Biochemist: What surface does this minibinder cover on its target, a putative restriction endonuclease domain-containing protein from Pseudomonadota?

The target is: MDGLIYRLGLFRSPFDKLRANGKVLNLMAVTPKRANDTIAMNLIAHVHAHLRGSLCRVHSDEMKVRVQTETDDNFFYPDLHVTCSADDTHEQFNTQPKLIVEILSDATERYDRAEKFHHYRKLTSLDEYVLIAQDTQRVECYRRVEQWDLQLFQQGQAFFFASIDCVVDIGDIYEGVRLGSDD

The starting binder is: GREELAELIEDRYRAVARRERATGRAMRGYDDGNRQVFRLRQQAIILFHNARSYLLRAFSRNRDGRVTLREVDRSYRWFERDMDRIERQLDRYR

The predicted pose of the binder on its target:
Amino acid sequence: MDGLIYRLGLFRSPFDKLRANGKVLNLMAVTPKRANDTIAMNLIAHVHAHLRGSLCRVHSDEMKVRVQTETDDNFFYPDLHVTCSADDTHEQFNTQPKLIVEILSDATERYDRAEKFHHYRKLTSLDEYVLIAQDTQRVECYRRVEQWDLQLFQQGQAFFFASIDCVVDIGDIYEGVRLGSDD
Amino acid sequence: GREELAELIEDRYRAVARRERATGRAMRGYDDGNRQVFRLRQQAIILFHNARSYLLRAFSRNRDGRVTLREVDRSYRWFERDMDRIERQLDRYR
Repeated sequence: MDGLIYRLGLFRSPFDKLRANGKVLNLMAVTPKRANDTIAMNLIAHVHAHLRGSLCRVHSDEMKVRVQTETDDNFFYPDLHVTCSADDTHEQFNTQPKLIVEILSDATERYDRAEKFHHYRKLTSLDEYVLIAQDTQRVECYRRVEQWDLQLFQQGQAFFFASIDCVVDIGDIYEGVRLGSDD
Repeated sequence: GREELAELIEDRYRAVARRERATGRAMRGYDDGNRQVFRLRQQAIILFHNARSYLLRAFSRNRDGRVTLREVDRSYRWFERDMDRIERQLDRYR
């Protein structure tokens, strides 16, 4: 529809309505961008250090993943992905990620668990899909070798990125992240 | 004393690292597509990680006198027992 309406996409909900004379715009629906960014940076740092000298490269949400089938051609921006393919040479997207990680937010959680996962599973290169909660220390993992069955990990545990042989303490993923704020 | 326990902790750390390398070499011969082999490998990798992490923390706590020889020795024996179990289970898939 109208691109102006989309750019002003703040108009739709009970909190989106701007009032003419200084009523507070309730942007508390702004994603907890700081927590997401901190988690992503913690993960990238660990994974990047682990992958030094290997053929694999870790990418942030600035690099697209293209999922192309006979009927669909979709582009996604996962929070983090790893490709180990020499064929991934395009400047703007990769097509053969081995690992994809999404950091869940209230706005995307259902989509990440359902529709994104459905698309990503079409990638024959993909061995592991990992979902990381922002509001508690929880990691959800789906692996091809486990027939994409869900496995859960939480605070006090180590987590193994099996696709790339990388182990991290779950607490380290959340370093510097404030969880369960009282106010 | 504390110096002797620090040396023991360092020796244990090196022993864990040597065993980890040997286990990694042995596992390259197994079929990673087999679910039981995959799960045993995962258990081993996590166990090595936890053992190293514990020994690093024990080294730090030893400087303040907050860890004992008995505690370190018990933790290391549990690590060895669990690794021995994993290796016996892996032998089924040789």

Structural biologist: Its second helix lies across strands and loops, where the target's hydrophobic Val145, Phe160 and Val167 sit among acidic Glu146, Asp149, Asp165 and Asp169. The binder has 94 residues, so higher numbers always mean the target. All structures and effects here come from comparing computed predictions, not from measurements.

Biochemist: Binder Gly24, in helix 1, has no stable target contact. Does Gly24Arg reduce affinity?

Structural biologist: No, predicted affinity rises greatly. The binder shifts, Arg24 forms a salt bridge with Asp165, and binder Arg35 gains a hydrogen bond to the Glu146 backbone. The added charge pair probably anchors helix 1. This becomes the parent sequence.

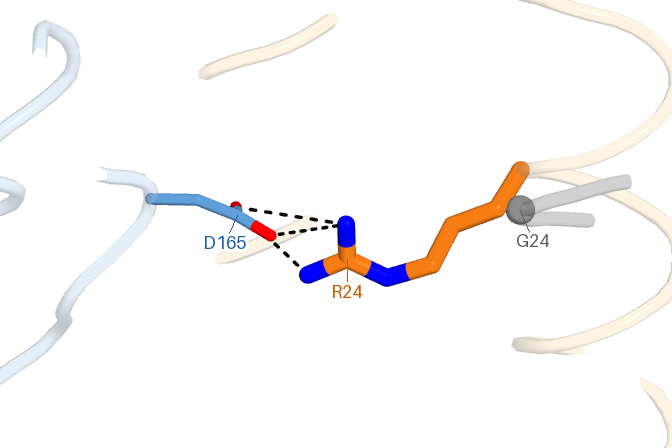
Gly24Arg beside Asp165, with the old residue gray, the new orange and the target's blue. Each close-up shows one of several predicted models, with close polar atoms joined by dashes; some don't hold up in repeat predictions, and the text doesn't count them.

Biochemist: Binder His49 contacts Val167 and hydrogen-bonds to Asp169, Asp32 grazes Val145, and Thr68 and Tyr93 lack stable contacts. Does Asp32Pro+His49Ser+Thr68Ser+Tyr93Asp hurt or help?

Structural biologist: It hurts predicted binding badly, leaving no reliable placement. Serine may be too short to replace histidine, though the other changes could contribute.

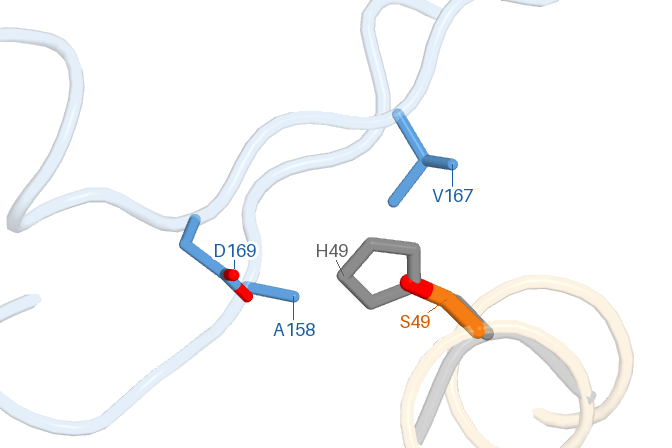
His49Ser overlaid on the parent's pose, near target Val167 and Asp169.

Biochemist: Binder Arg35 pairs with Glu146 and Asp149 and hydrogen-bonds to Gln147. Gln42 touches Arg143 and Phe160, while Trp78 has no lasting partner. Would Arg35Lys+Gln42Asn+Trp78Asp hurt the grip?

Structural biologist: No, the modelled grip improves, making this the parent sequence. Lys35 keeps the bonds to Gln147 and Asp149, Asn42 keeps only Phe160, and binder Ile46 gains Ala158 as the pose shifts. Shorter side chains may seat the helix better, but no change is isolated.

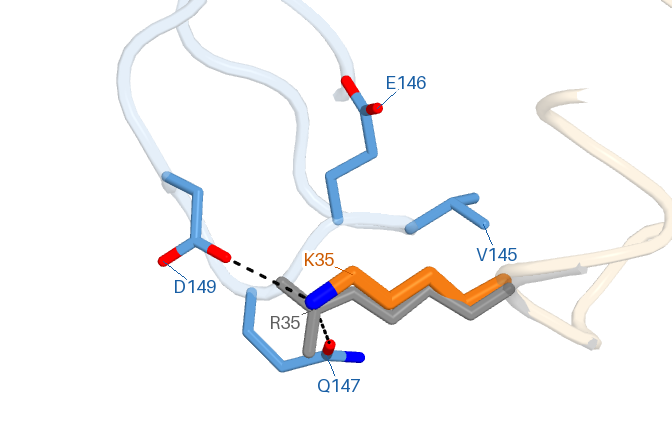
Arg35Lys near target Glu146, Gln147 and Asp149, with the old binder overlaid on the new pose.

Biochemist: Binder Leu69, in helix 3, doesn't engage the target. True or false: Leu69Arg binds less tightly than the parent sequence.

Structural biologist: False; predicted binding is roughly equal, presumably because arginine finds no partner either. It isn't kept.

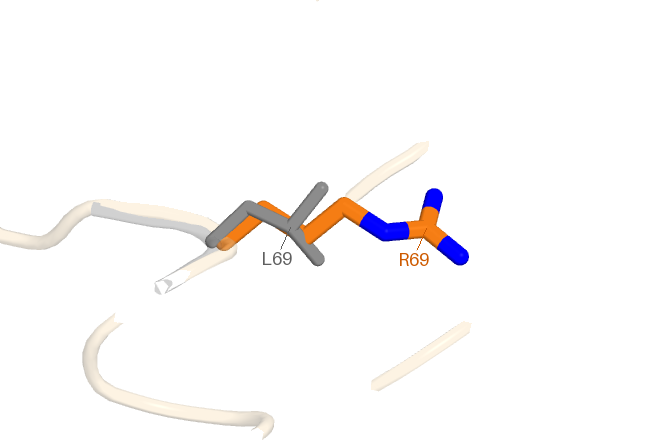
Leu69Arg, with no target residue nearby.

Biochemist: Binder Gly33 brushes Val145, Arg39 pairs with Glu146, Ile45 rests against Phe160, and Ser53 lacks a partner. Should we expect Gly33Phe+Arg39Lys+Ile45Phe+Ser53Lys to improve things?

Structural biologist: No, expect a steep decline. Phe33 and Phe45 keep the old contacts and Lys53 pairs with Asp169, but Lys39 loses Glu146. That lost salt bridge, or crowding at 45, may be responsible.

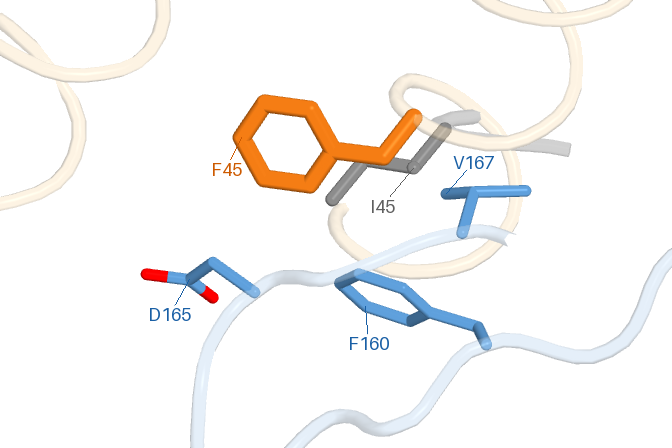
Ile45Phe near target Phe160, Asp165 and Val167.

Biochemist: Binder Asp32 skims Val145, Asn42 and Ile45 meet Phe160, and Leu56 has no stable contact. Does Asp32Leu+Asn42Met+Ile45Ala+Leu56Ile reduce affinity?

Structural biologist: Yes, predicted affinity falls. Those contacts persist and binder Arg41 gains a hydrogen bond to the Ala162 backbone, but Lys35 and Arg39 lose their salt bridges. Repacking around Phe160 may disturb those charge pairs farther along the helix.

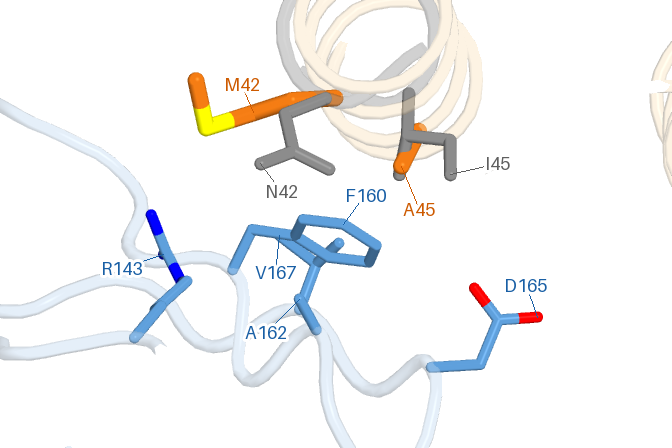
Asn42Met+Ile45Ala around target Phe160 and Ala162.

Biochemist: Binder Arg41 pairs with Asp165, Ile45 meets Phe160, His49 holds Val167 and Asp169, and Leu56 is unengaged. Does Arg41Glu+Ile45Lys+His49Leu+Leu56Phe hurt or help?

Structural biologist: It hurts severely in the prediction, and no dependable complex emerges. Plausibly, glutamate repels Asp165, lysine suits Phe160 poorly, and leucine forfeits histidine's hydrogen bond.

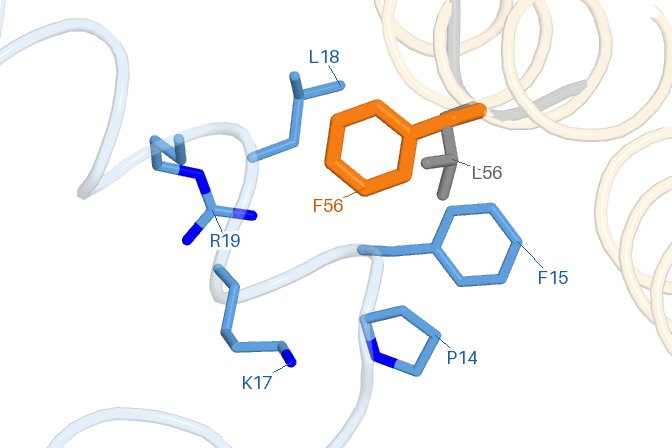
Leu56Phe overlaid on the parent's pose, near target Phe15, Leu18 and Arg19.

Biochemist: Binder Phe59, in helix 2, makes no lasting contact. Would Phe59Tyr weaken the grip?

Structural biologist: No, binding is expected to hold steady. Tyr59 stays unengaged, and binder Ile46 picks up Phe159 without evident benefit. The parent sequence stands.

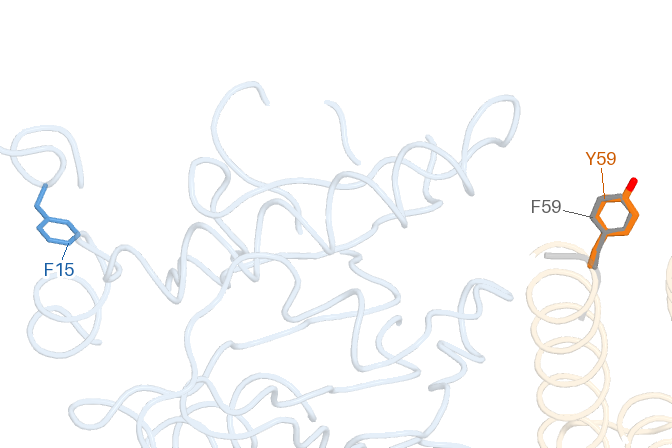
Phe59Tyr near target Phe15.

Biochemist: Binder Phe38 nestles among Arg143, Val145, Glu146 and Ala162, Asn34 grazes Val145, and Leu56 lacks a partner. True or false: Asn34His+Phe38Ser+Leu56Lys binds less tightly.

Structural biologist: True, predicted binding is much weaker. Ser38 touches Val145 and hydrogen-bonds to Glu146 but loses Arg143 and Ala162. Contacts at 34 and 56 are unchanged, so the missing ring is the likeliest cause.

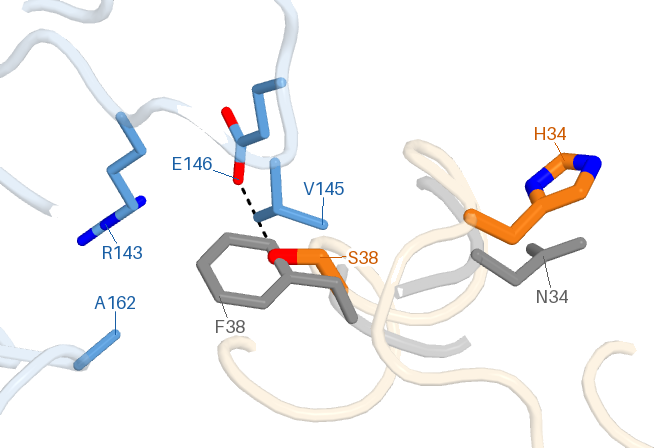
Phe38Ser+Asn34His near target Arg143, Val145, Glu146 and Ala162.

Biochemist: Binder Ile46 lies against Ala158 and Phe160. Should we expect improvement from Ile46Arg?

Structural biologist: No, expect a large decline, with no trustworthy pose. A long, charged side chain probably cannot fit this hydrophobic spot.

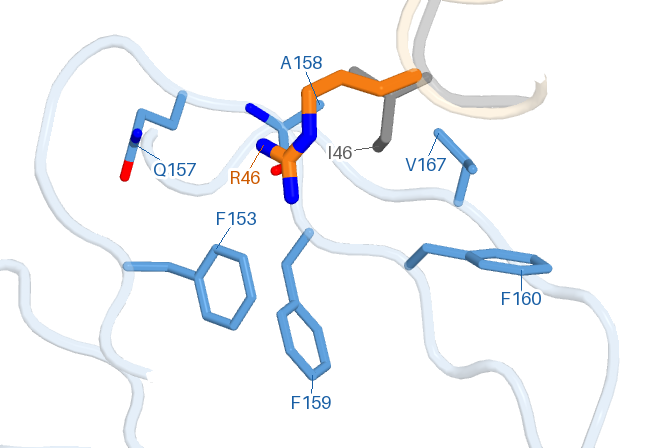
Ile46Arg overlaid on the parent's pose, near target Ala158 and Phe160.

Biochemist: Binder Lys35 touches Glu146, hydrogen-bonds to Gln147 and pairs with Asp149. Does Lys35Asn reduce affinity?

Structural biologist: Yes, computed affinity drops sharply and placement becomes uncertain. Asparagine likely lacks the reach and charge this acidic loop favors.

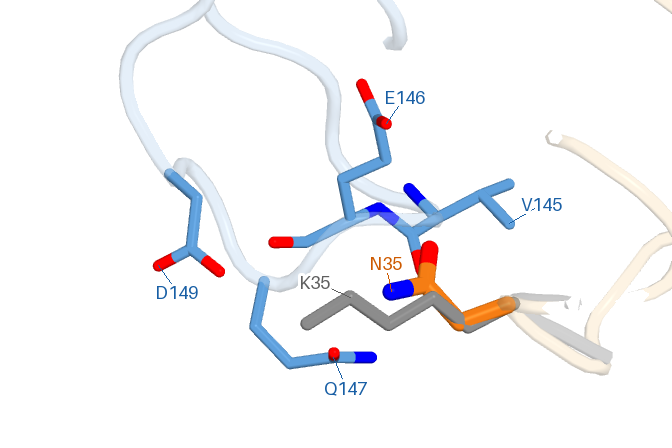
Lys35Asn overlaid on the parent's pose, near target Glu146, Gln147 and Asp149.

Biochemist: Binder Asn50, in helix 2, only brushes Ala158. Does Asn50Arg hurt or help?

Structural biologist: It hurts modelled binding greatly, with no convincing arrangement. So faint a contact doesn't explain that, though arginine may lack room.

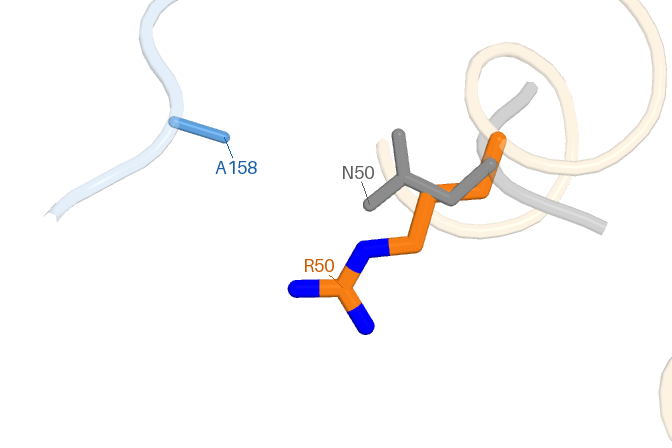
Asn50Arg beside target Ala158.

Biochemist: With binder Lys35 on the acidic loop, Asn50 near Ala158 and Leu56 unengaged, would Lys35Arg+Asn50Asp+Leu56Ile hurt the grip?

Structural biologist: Yes, predicted binding weakens greatly, and the pose is unresolved. Earlier designs accommodate Arg35, so suspicion falls on Asp50, a negative charge approaching an acidic surface.

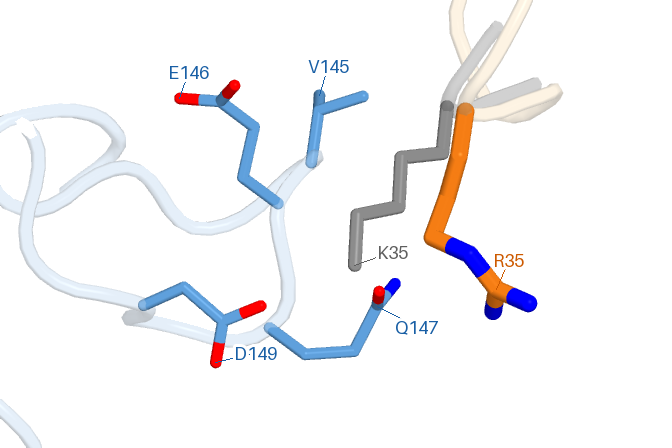
Lys35Arg overlaid on the parent's pose, near target Glu146 and Asp149.

Biochemist: Binder Ser53, in helix 2, has no consistent contact. True or false: Ser53Thr binds less tightly.

Structural biologist: False; computed binding is about equal. Thr53 just grazes Asp169, probably too lightly to matter, and isn't carried forward.

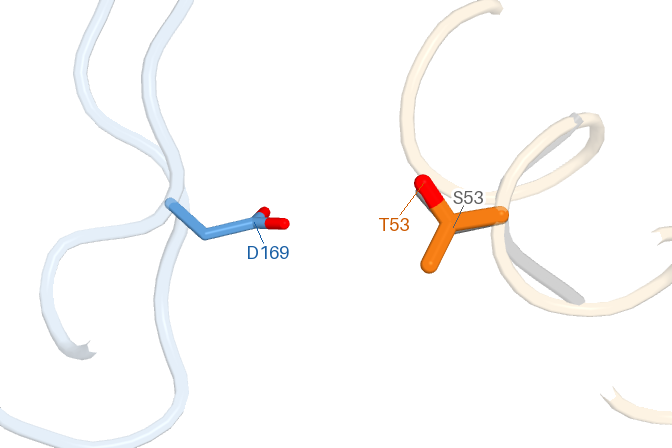
Ser53Thr beside target Asp169.

Biochemist: Binder Lys35 holds the acidic loop, Asn42 meets Phe160, and Leu56 has no partner. Should we expect Lys35Arg+Asn42His+Leu56Ile to improve the binder?

Structural biologist: No, expect a decline. Arg35 adds a salt bridge to Glu146 and His42 adds Phe153, but binder Arg41 loses its Asp165 bridge and Ile46 leaves Phe160. The bulkier histidine may unsettle the helix, though that isn't isolated.

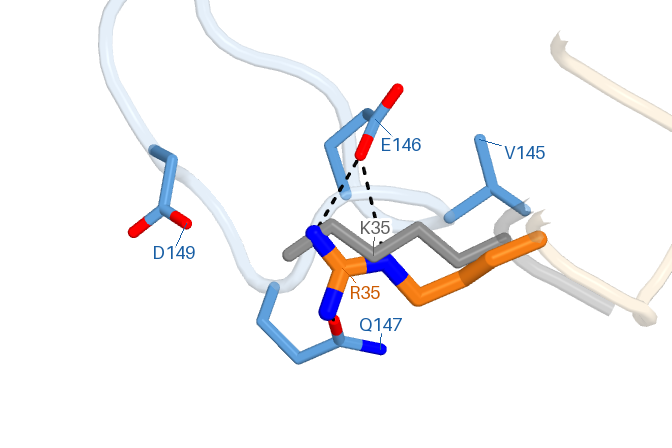
Lys35Arg near target Glu146, Gln147 and Asp149.

Biochemist: Binder Asp32 skims Val145, Lys35 holds the acidic loop, Ile45 meets Phe160, and Leu69 is unengaged. Does Asp32Leu+Lys35Arg+Ile45Val+Leu69Arg reduce affinity?

Structural biologist: No, predicted affinity rises, and these changes are kept. Leu32 still skims Val145, Val45 retains Phe160, and Arg35 lies against Val145 and Glu146 without salt bridges. Again Arg41 loses its Asp165 bridge and Ile46 leaves Phe160, so the contacts don't explain the gain. A more positive net charge may suit this acidic site.

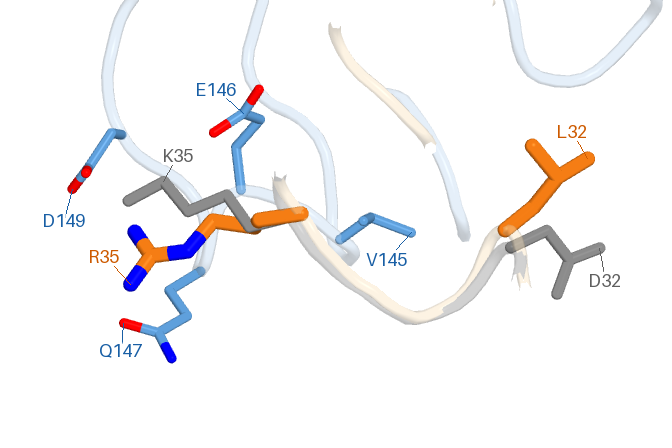
Lys35Arg+Asp32Leu near target Val145 and Glu146.

Biochemist: Which design comes out best?

Structural biologist: That one, predicted to bind far better than the start. It carries Gly24Arg+Asp32Leu+Gln42Asn+Ile45Val+Leu69Arg+Trp78Asp, with position 35 back to arginine.

Its sequence is: GREELAELIEDRYRAVARRERATRRAMRGYDLGNRQVFRLRNQAVILFHNARSYLLRAFSRNRDGRVTRREVDRSYRDFERDMDRIERQLDRYR

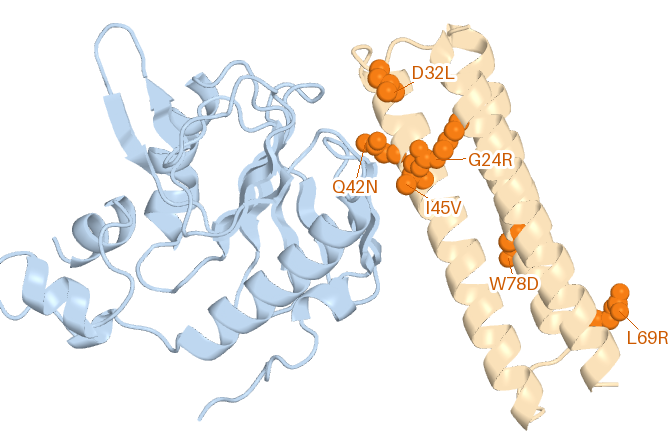
The final complex, target pale blue and binder pale orange, with side chains differing from the start as orange spheres.

Biochemist: So what does this target want from a binder?

Structural biologist: The predictions favor a hydrophobic helix face bordered by long, positive side chains. On the binder, that means Arg24 toward Asp165, lysine or arginine at 35, and Arg39 toward Glu146. They favor Phe38's ring between Val145 and Ala162, compact Asn42 and branched valine or isoleucine at 45 against Phe160, Ile46 on Ala158, and His49 reaching Val167 and Asp169. Arg41 also ends up against Phe160.

They argue against arginine at 46 or 50 and asparagine at 35. Less certainly, because the changes come in groups, they disfavor shrinking 38 or 49, bulky residues at 42 or 45, and acids at 41 or 50. Extra contacts alone are no guarantee of a better prediction.